A phenylalanine on a short helix near the N-terminus is the most distinctive residue of this site on the conjugal transfer protein TraF from Gemella. The binder was a nanobody, numbered here sequentially along its chain. All structures and binding effects came from computation, not experiment.

Target: MSFFDYIKDFPLITSEQAEEKINKKEELVLFVGKATCSFCLIFAPKLYSVAKKEGITVHFVNSEDFSDSTLSAFRTKYKIKTVPGLLVARNGETKVVCDSSLSEEDITNFIK

Starting nanobody: EVQLVESGGGLVQAGGSLRLSCVASGITEGLYFMAWYRQPPGNERDWVATIMGSSTYYADSVKGRFTVSRDNAKNTLYLQMNSLEPEDTATYYCWDFRRRIWGQGTLVTVSS

Structure prediction before any mutation:
Amino acid sequence: MSFFDYIKDFPLITSEQAEEKINKKEELVLFVGKATCSFCLIFAPKLYSVAKKEGITVHFVNSEDFSDSTLSAFRTKYKIKTVPGLLVARNGETKVVCDSSLSEEDITNFIK
Amino acid sequence: EVQLVESGGGLVQAGGSLRLSCVASGITEGLYFMAWYRQPPGNERDWVATIMGSSTYYADSVKGRFTVSRDNAKNTLYLQMNSLEPEDTATYYCWDFRRRIWGQGTLVTVSS
């Protein structure tokens, strides 16, 4: 399977839409990544597997989307310094990890 | 409502060429993030090619033979398929990542 197979099942949103979800205190599991990043190619299959096993909806923000004008500000605000980035939001509180080496168990524990 | 309609499929001999079209209707934006998939008889849909902005990506099995392109003035995605092989026989579908919709497919049969 390719990177595009994994992210096809992740609803694509803009950084503005992601921030709106956080501000409305919605639960959000967000993958920030891009197809040209080898670490994202390593991370995406593991995240996909966890999402399927746990019945979790993962949203995707394309870090290569040059039309997403708020992307840089969003990444700075939420401390998404590198890709792959995994952000979890609950009740307006967020946590972020940028580490492609996480195991599926690590990813599961981070999301939960 | 947005719809995707593929055309240009047919019967072609090995070594031949075809150009597929995917016309989007009901859109007010261009075709930013699109892919071609194919479903060989009796198999699952396989990723073929992606266009995202000005960047293009290809499955290893089609690199150098297939070219994805887009004409935003016509809201049309293209797949130029050269040096066709019997293994390329499939129903070809376009996919819109933003809207998360499929076309209805166009059948390509490559005879030896």

In the starting model, the nanobody's framework and CDR3 lay against the target helix bearing Phe4, Ile7 and Lys8, while CDR1 and CDR2 also reached a loop carrying the target's Glu64 and Asp65. Every mutation below was in the nanobody.

## Step 1: Tyr32Ile

Tyr32, in CDR1, lay against the target's Asp65 and hydrogen-bonded to it. With Tyr32Ile, predicted affinity was essentially unchanged, and the parent sequence was kept. Isoleucine made no lasting contact, suggesting that the tyrosine's bond contributed little.

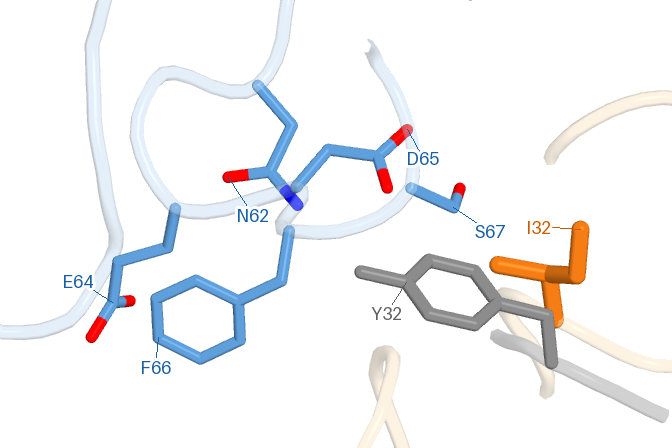
Tyr32Ile beside target Asp65 and Ser67, with the old side chain gray, the new one orange and target residues blue. In every panel, a dashed line is a polar contact in that particular model; only those that persist from model to model count as bonds in the text.

## Step 2: Met52Asn/Trp95Ala

Met52 in CDR2 touched the target's Asn62, and Trp95 in CDR3 rested on its Lys8. Predicted affinity fell sharply with Met52Asn/Trp95Ala. The variant could not be placed reliably. Both mutations removed nonpolar surface, and either could have been responsible.

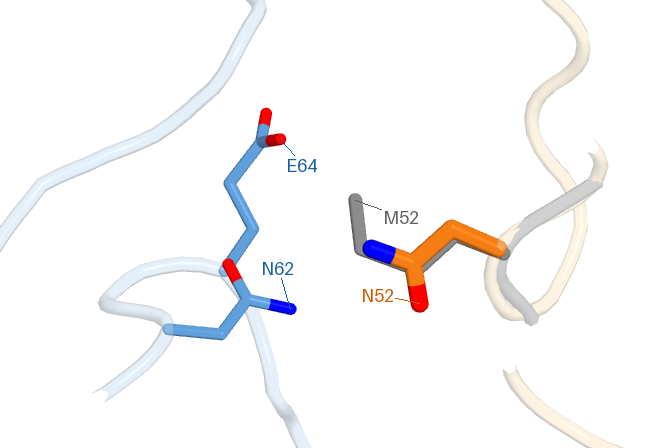
Met52Asn, overlaid on the parent's pose, near target Asn62 and Glu64.

## Step 3: Phe33Leu/Thr50Leu

Phe33 in CDR1 contacted the target's Phe4, Ile7 and Leu12, while Thr50 in CDR2 met Phe4. Phe33Leu/Thr50Leu was far inferior by the score. No convincing complex emerged; losing the ring or crowding Phe4 might explain it.

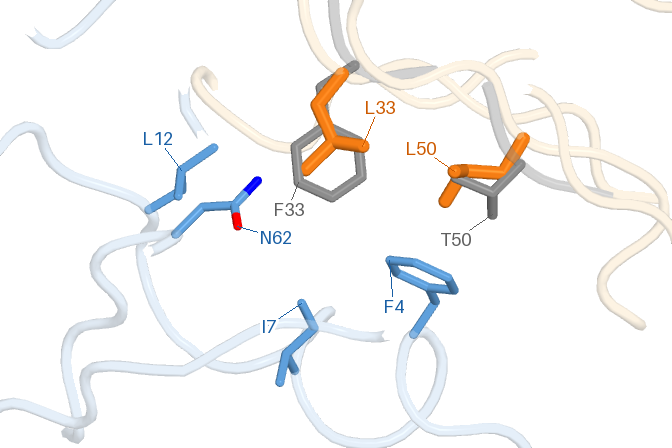
Phe33Leu/Thr50Leu with target Phe4, Ile7 and Leu12.

## Step 4: Phe33Leu/Thr50Tyr

Phe33Leu/Thr50Tyr altered the same two neighbors of the target's Phe4. It was predicted to weaken binding greatly, and the pose was again uncertain. A ring at position 50 evidently did not compensate, though the shared Leu33 prevented judging it alone.

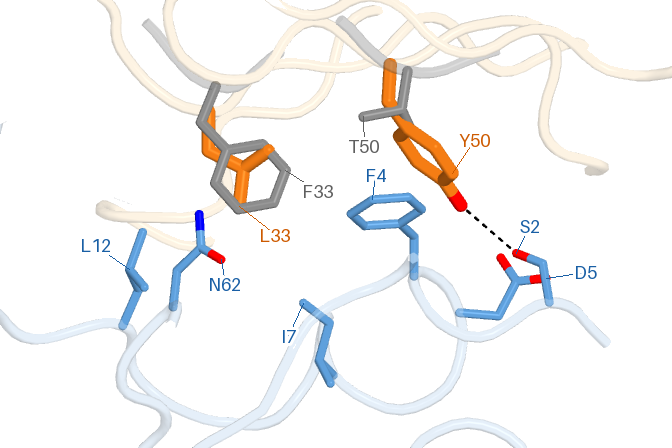
Phe33Leu/Thr50Tyr with target Phe4, Asp5, Ile7 and Leu12.

## Step 5: Tyr57Asn/Phe97Arg

Tyr57 in CDR2 touched the target's Phe4, Ala35 and Thr36 and hydrogen-bonded to Glu64. Phe97 in CDR3 covered the target's Phe4, Ile7 and Lys8. For Tyr57Asn/Phe97Arg, predicted affinity was much lower, with no dependable pose. A positive charge would plausibly suit that nonpolar patch beside a lysine poorly, but its effect was not isolated.

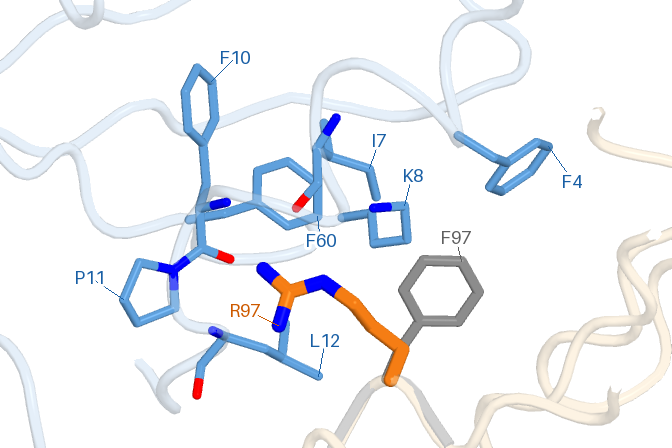
Phe97Arg, overlaid on the parent's pose, with target Phe4, Ile7 and Lys8.

## Step 6: Arg98Ile/Arg100Tyr

Arg98Ile/Arg100Tyr replaced two CDR3 arginines that touched the target's Leu12 and Pro11, respectively. Predicted affinity fell. Tyr100 settled against the target's Lys8 and bonded to its backbone, but Ile98 found no stable partner and Tyr32 no longer leaned on Asp65. Removing two positive charges near an acidic site may also have hurt.

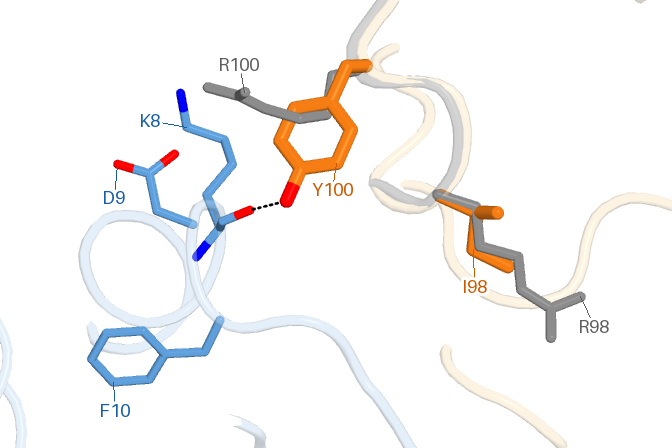
Arg98Ile/Arg100Tyr near target Lys8 and Asp9, with the parent overlaid on the new pose.

## Step 7: Tyr57Gln

Tyr57Gln changed only the tyrosine spanning the target's Phe4, Ala35, Thr36 and Glu64. The variant was superior by the score and became the parent sequence. Gln57 retained just the Phe4 contact, and the nanobody's Tyr37 lost its hydrogen bond to the target's Asp5. These losses do not explain the gain; perhaps a slimmer, flexible side chain fitted more easily.

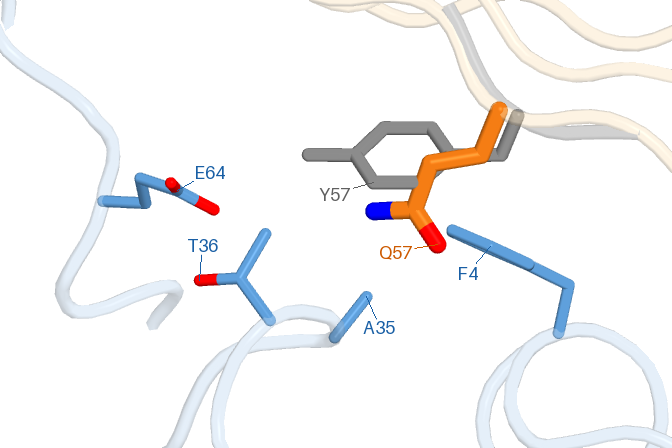
Tyr57Gln with target Phe4, Ala35, Thr36 and Glu64.

## Step 8: Trp95Tyr

Trp95Tyr exchanged the ring resting on the target's Lys8. Predicted affinity dropped steeply. Yet Tyr95 still lay against Lys8 and added a hydrogen bond to its backbone, while Arg98 regained contact with the target's Leu12. The contacts leave the loss unexplained, although the broader indole may cover the lysine's hydrocarbon stem better.

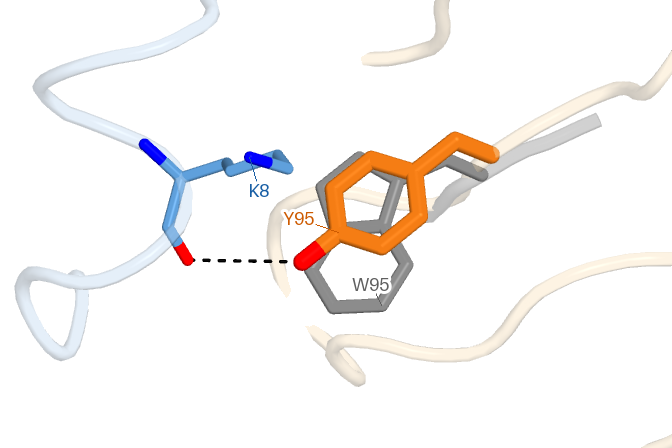
Trp95Tyr against target Lys8.

## Step 9: Met52His/Arg100Leu

In this parent sequence Met52 touched the target's Asn62 and Glu64, and Arg100 its Pro11. Met52His/Arg100Leu was predicted to weaken binding considerably. His52 contacted the target's Phe4 instead, and Leu100 held no steady contact. Either departure from the original partners could have mattered.

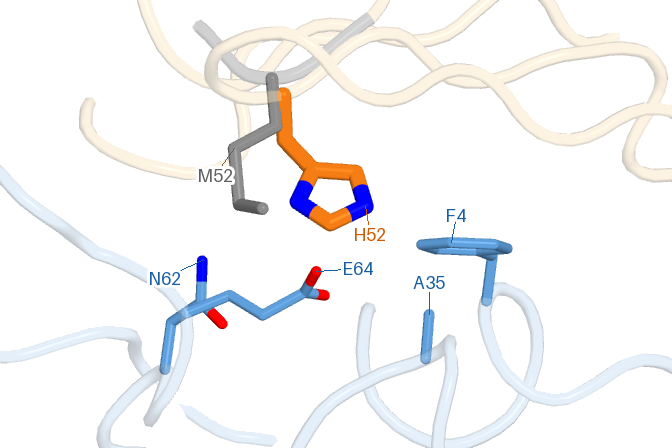
Met52His with target Phe4, Asn62 and Glu64.

## Step 10: Phe97Val

Phe97Val shortened the side chain covering the target's Phe4, Ile7 and Lys8. By the score it was markedly inferior, and its binding mode was unresolved. Valine is probably too small to span these residues, so hydrophobicity alone seemed insufficient.

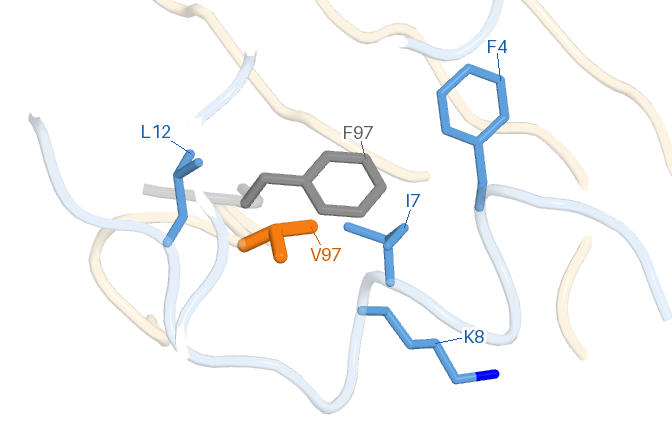
Phe97Val with target Phe4, Ile7, Lys8 and Leu12.

## Step 11: Tyr32Ile/Phe33His

Tyr32Ile/Phe33His changed both the residue bonded to the target's Asp65 and the ring on its Phe4, Ile7 and Leu12. Predicted affinity was lower. Ile32 only grazed Asp65 and Ser67, while His33 kept Leu12 and bonded to Asp65 but left Phe4 and Ile7. Since Tyr32Ile had been neutral in the earlier parent sequence, the polar histidine was the likelier cause.

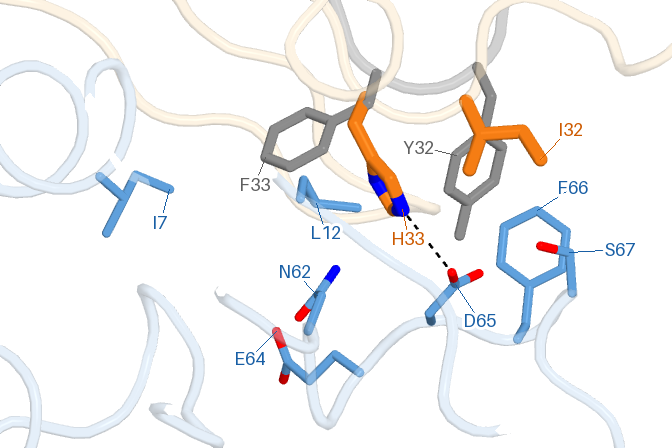
Tyr32Ile/Phe33His with target Ile7, Leu12, Asp65 and Ser67.

## Step 12: Arg98Glu

Arg98Glu reversed the charge of a residue that now merely brushed the target's Leu12. A large fall in predicted affinity followed. Glu98 made equally little contact, so packing offered no explanation. Longer-range repulsion from the site's acidic residues, or an altered CDR3 conformation, was possible.

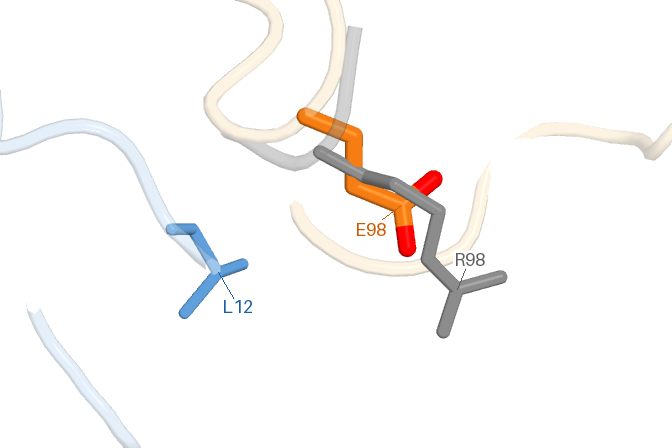
Arg98Glu near target Leu12.

## Step 13: Tyr32Arg/Thr50Ala

Tyr32 still bonded to the target's Asp65, and Thr50 abutted its Phe4. With Tyr32Arg/Thr50Ala, predicted affinity rose, and this became the parent sequence. Arg32 formed a salt bridge with Asp65 and a hydrogen bond to the target's Ser67. Ala50 stayed against Phe4, which gained Met52 as a neighbor and lost Phe33. The nanobody's Asp46 also came near the like-charged target Asp5. Charge pairing and extra room around Phe4 could both have helped.

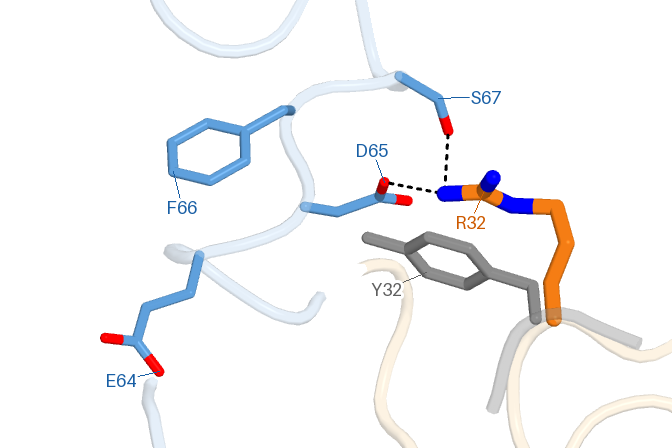
Tyr32Arg with target Glu64, Asp65 and Ser67.

## Step 14: Ala50Tyr/Phe97Leu

Ala50 touched the target's Phe4, and Phe97 now reached Leu12 as well as Phe4, Ile7 and Lys8. Ala50Tyr/Phe97Leu proved far inferior by the score and gave no trustworthy pose. Added bulk at 50 and the missing ring at 97 were both plausible causes.

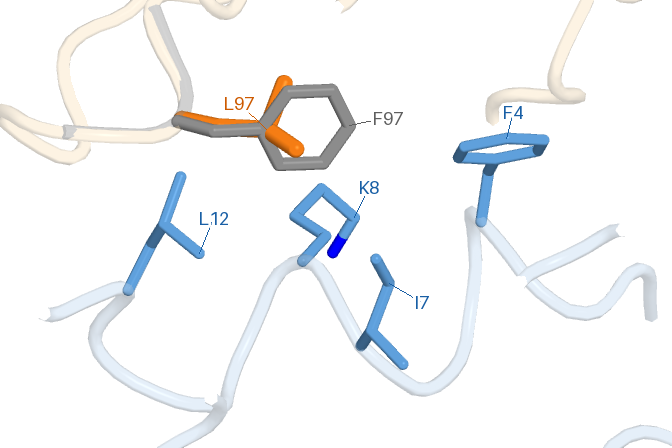
Phe97Leu, overlaid on the parent's pose, with target Phe4, Ile7, Lys8 and Leu12.

## Step 15: Ala50Thr

Ala50Thr restored the original residue beside the target's Phe4. It was predicted to weaken binding. Thr50 still touched Phe4, but the nanobody's Trp47 lost a backbone hydrogen bond to the target's Asp5, and Asp46 moved away from that residue. Alanine therefore helped in its own right, probably by allowing a closer approach to the helix.

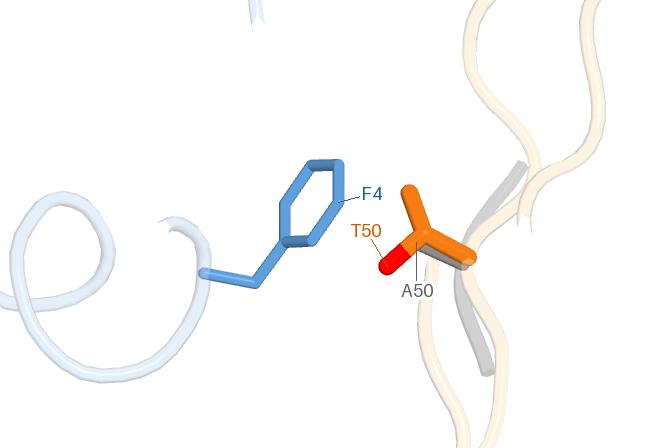
Ala50Thr against target Phe4.

## Step 16: Arg32Ser

Arg32Ser replaced the side chain paired with the target's Asp65 and Ser67. Predicted affinity declined, so the parent sequence stood. Ser32 engaged neither residue, consistent with a benefit from arginine's reach and charge.

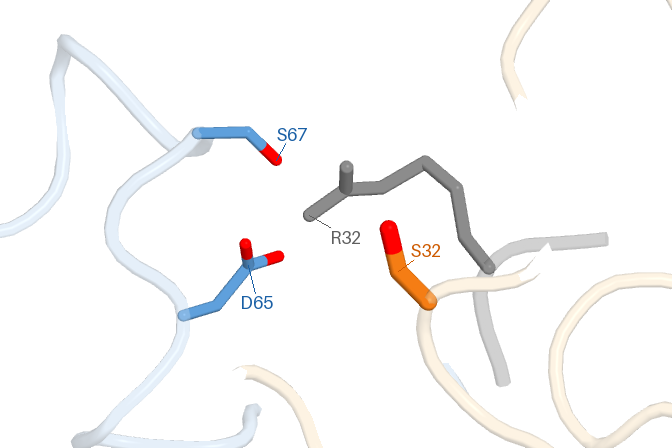
Arg32Ser with target Asp65 and Ser67.

## The resulting design

The best design came from step 13 and carried Tyr32Arg/Thr50Ala/Tyr57Gln. Its predicted affinity was higher than the starting nanobody's, and its interface was modelled with moderate confidence.

Final nanobody: EVQLVESGGGLVQAGGSLRLSCVASGITEGLRFMAWYRQPPGNERDWVAAIMGSSTQYADSVKGRFTVSRDNAKNTLYLQMNSLEPEDTATYYCWDFRRRIWGQGTLVTVSS

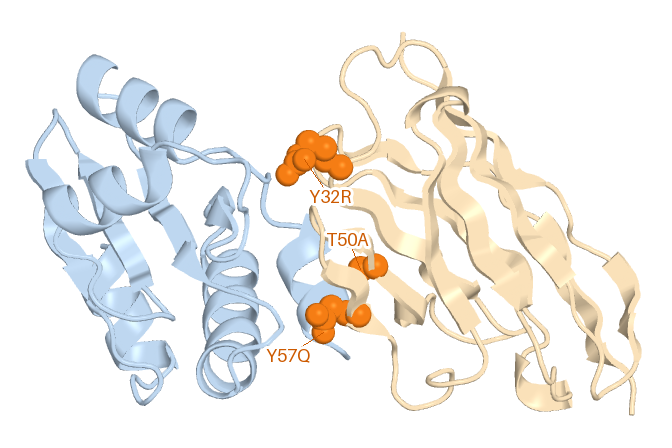
The final complex, with the target pale blue, the nanobody pale orange and the mutated side chains as orange spheres.

The predictions favored large aromatic residues against the target's N-terminal helix: Phe97 across Phe4, Ile7, Lys8 and Leu12, and Trp95 on Lys8, alongside the untested framework residues Tyr37, Trp47 and Trp102. Beside the target's Phe4, they preferred alanine at nanobody position 50 and glutamine at 57. At the target's Asp65 and Ser67, they favored a long, positive side chain at position 32. Phe33, Met52 and Arg100 seemed worth keeping, although they were changed only in pairs.

The predictions argued against shrinking the rings at 95 or 97, enlarging position 50, or placing a negative charge at 98. They also gave no reason to trade nonpolar coverage for hydrogen bonds, since several variants gained a bond and still lost predicted affinity.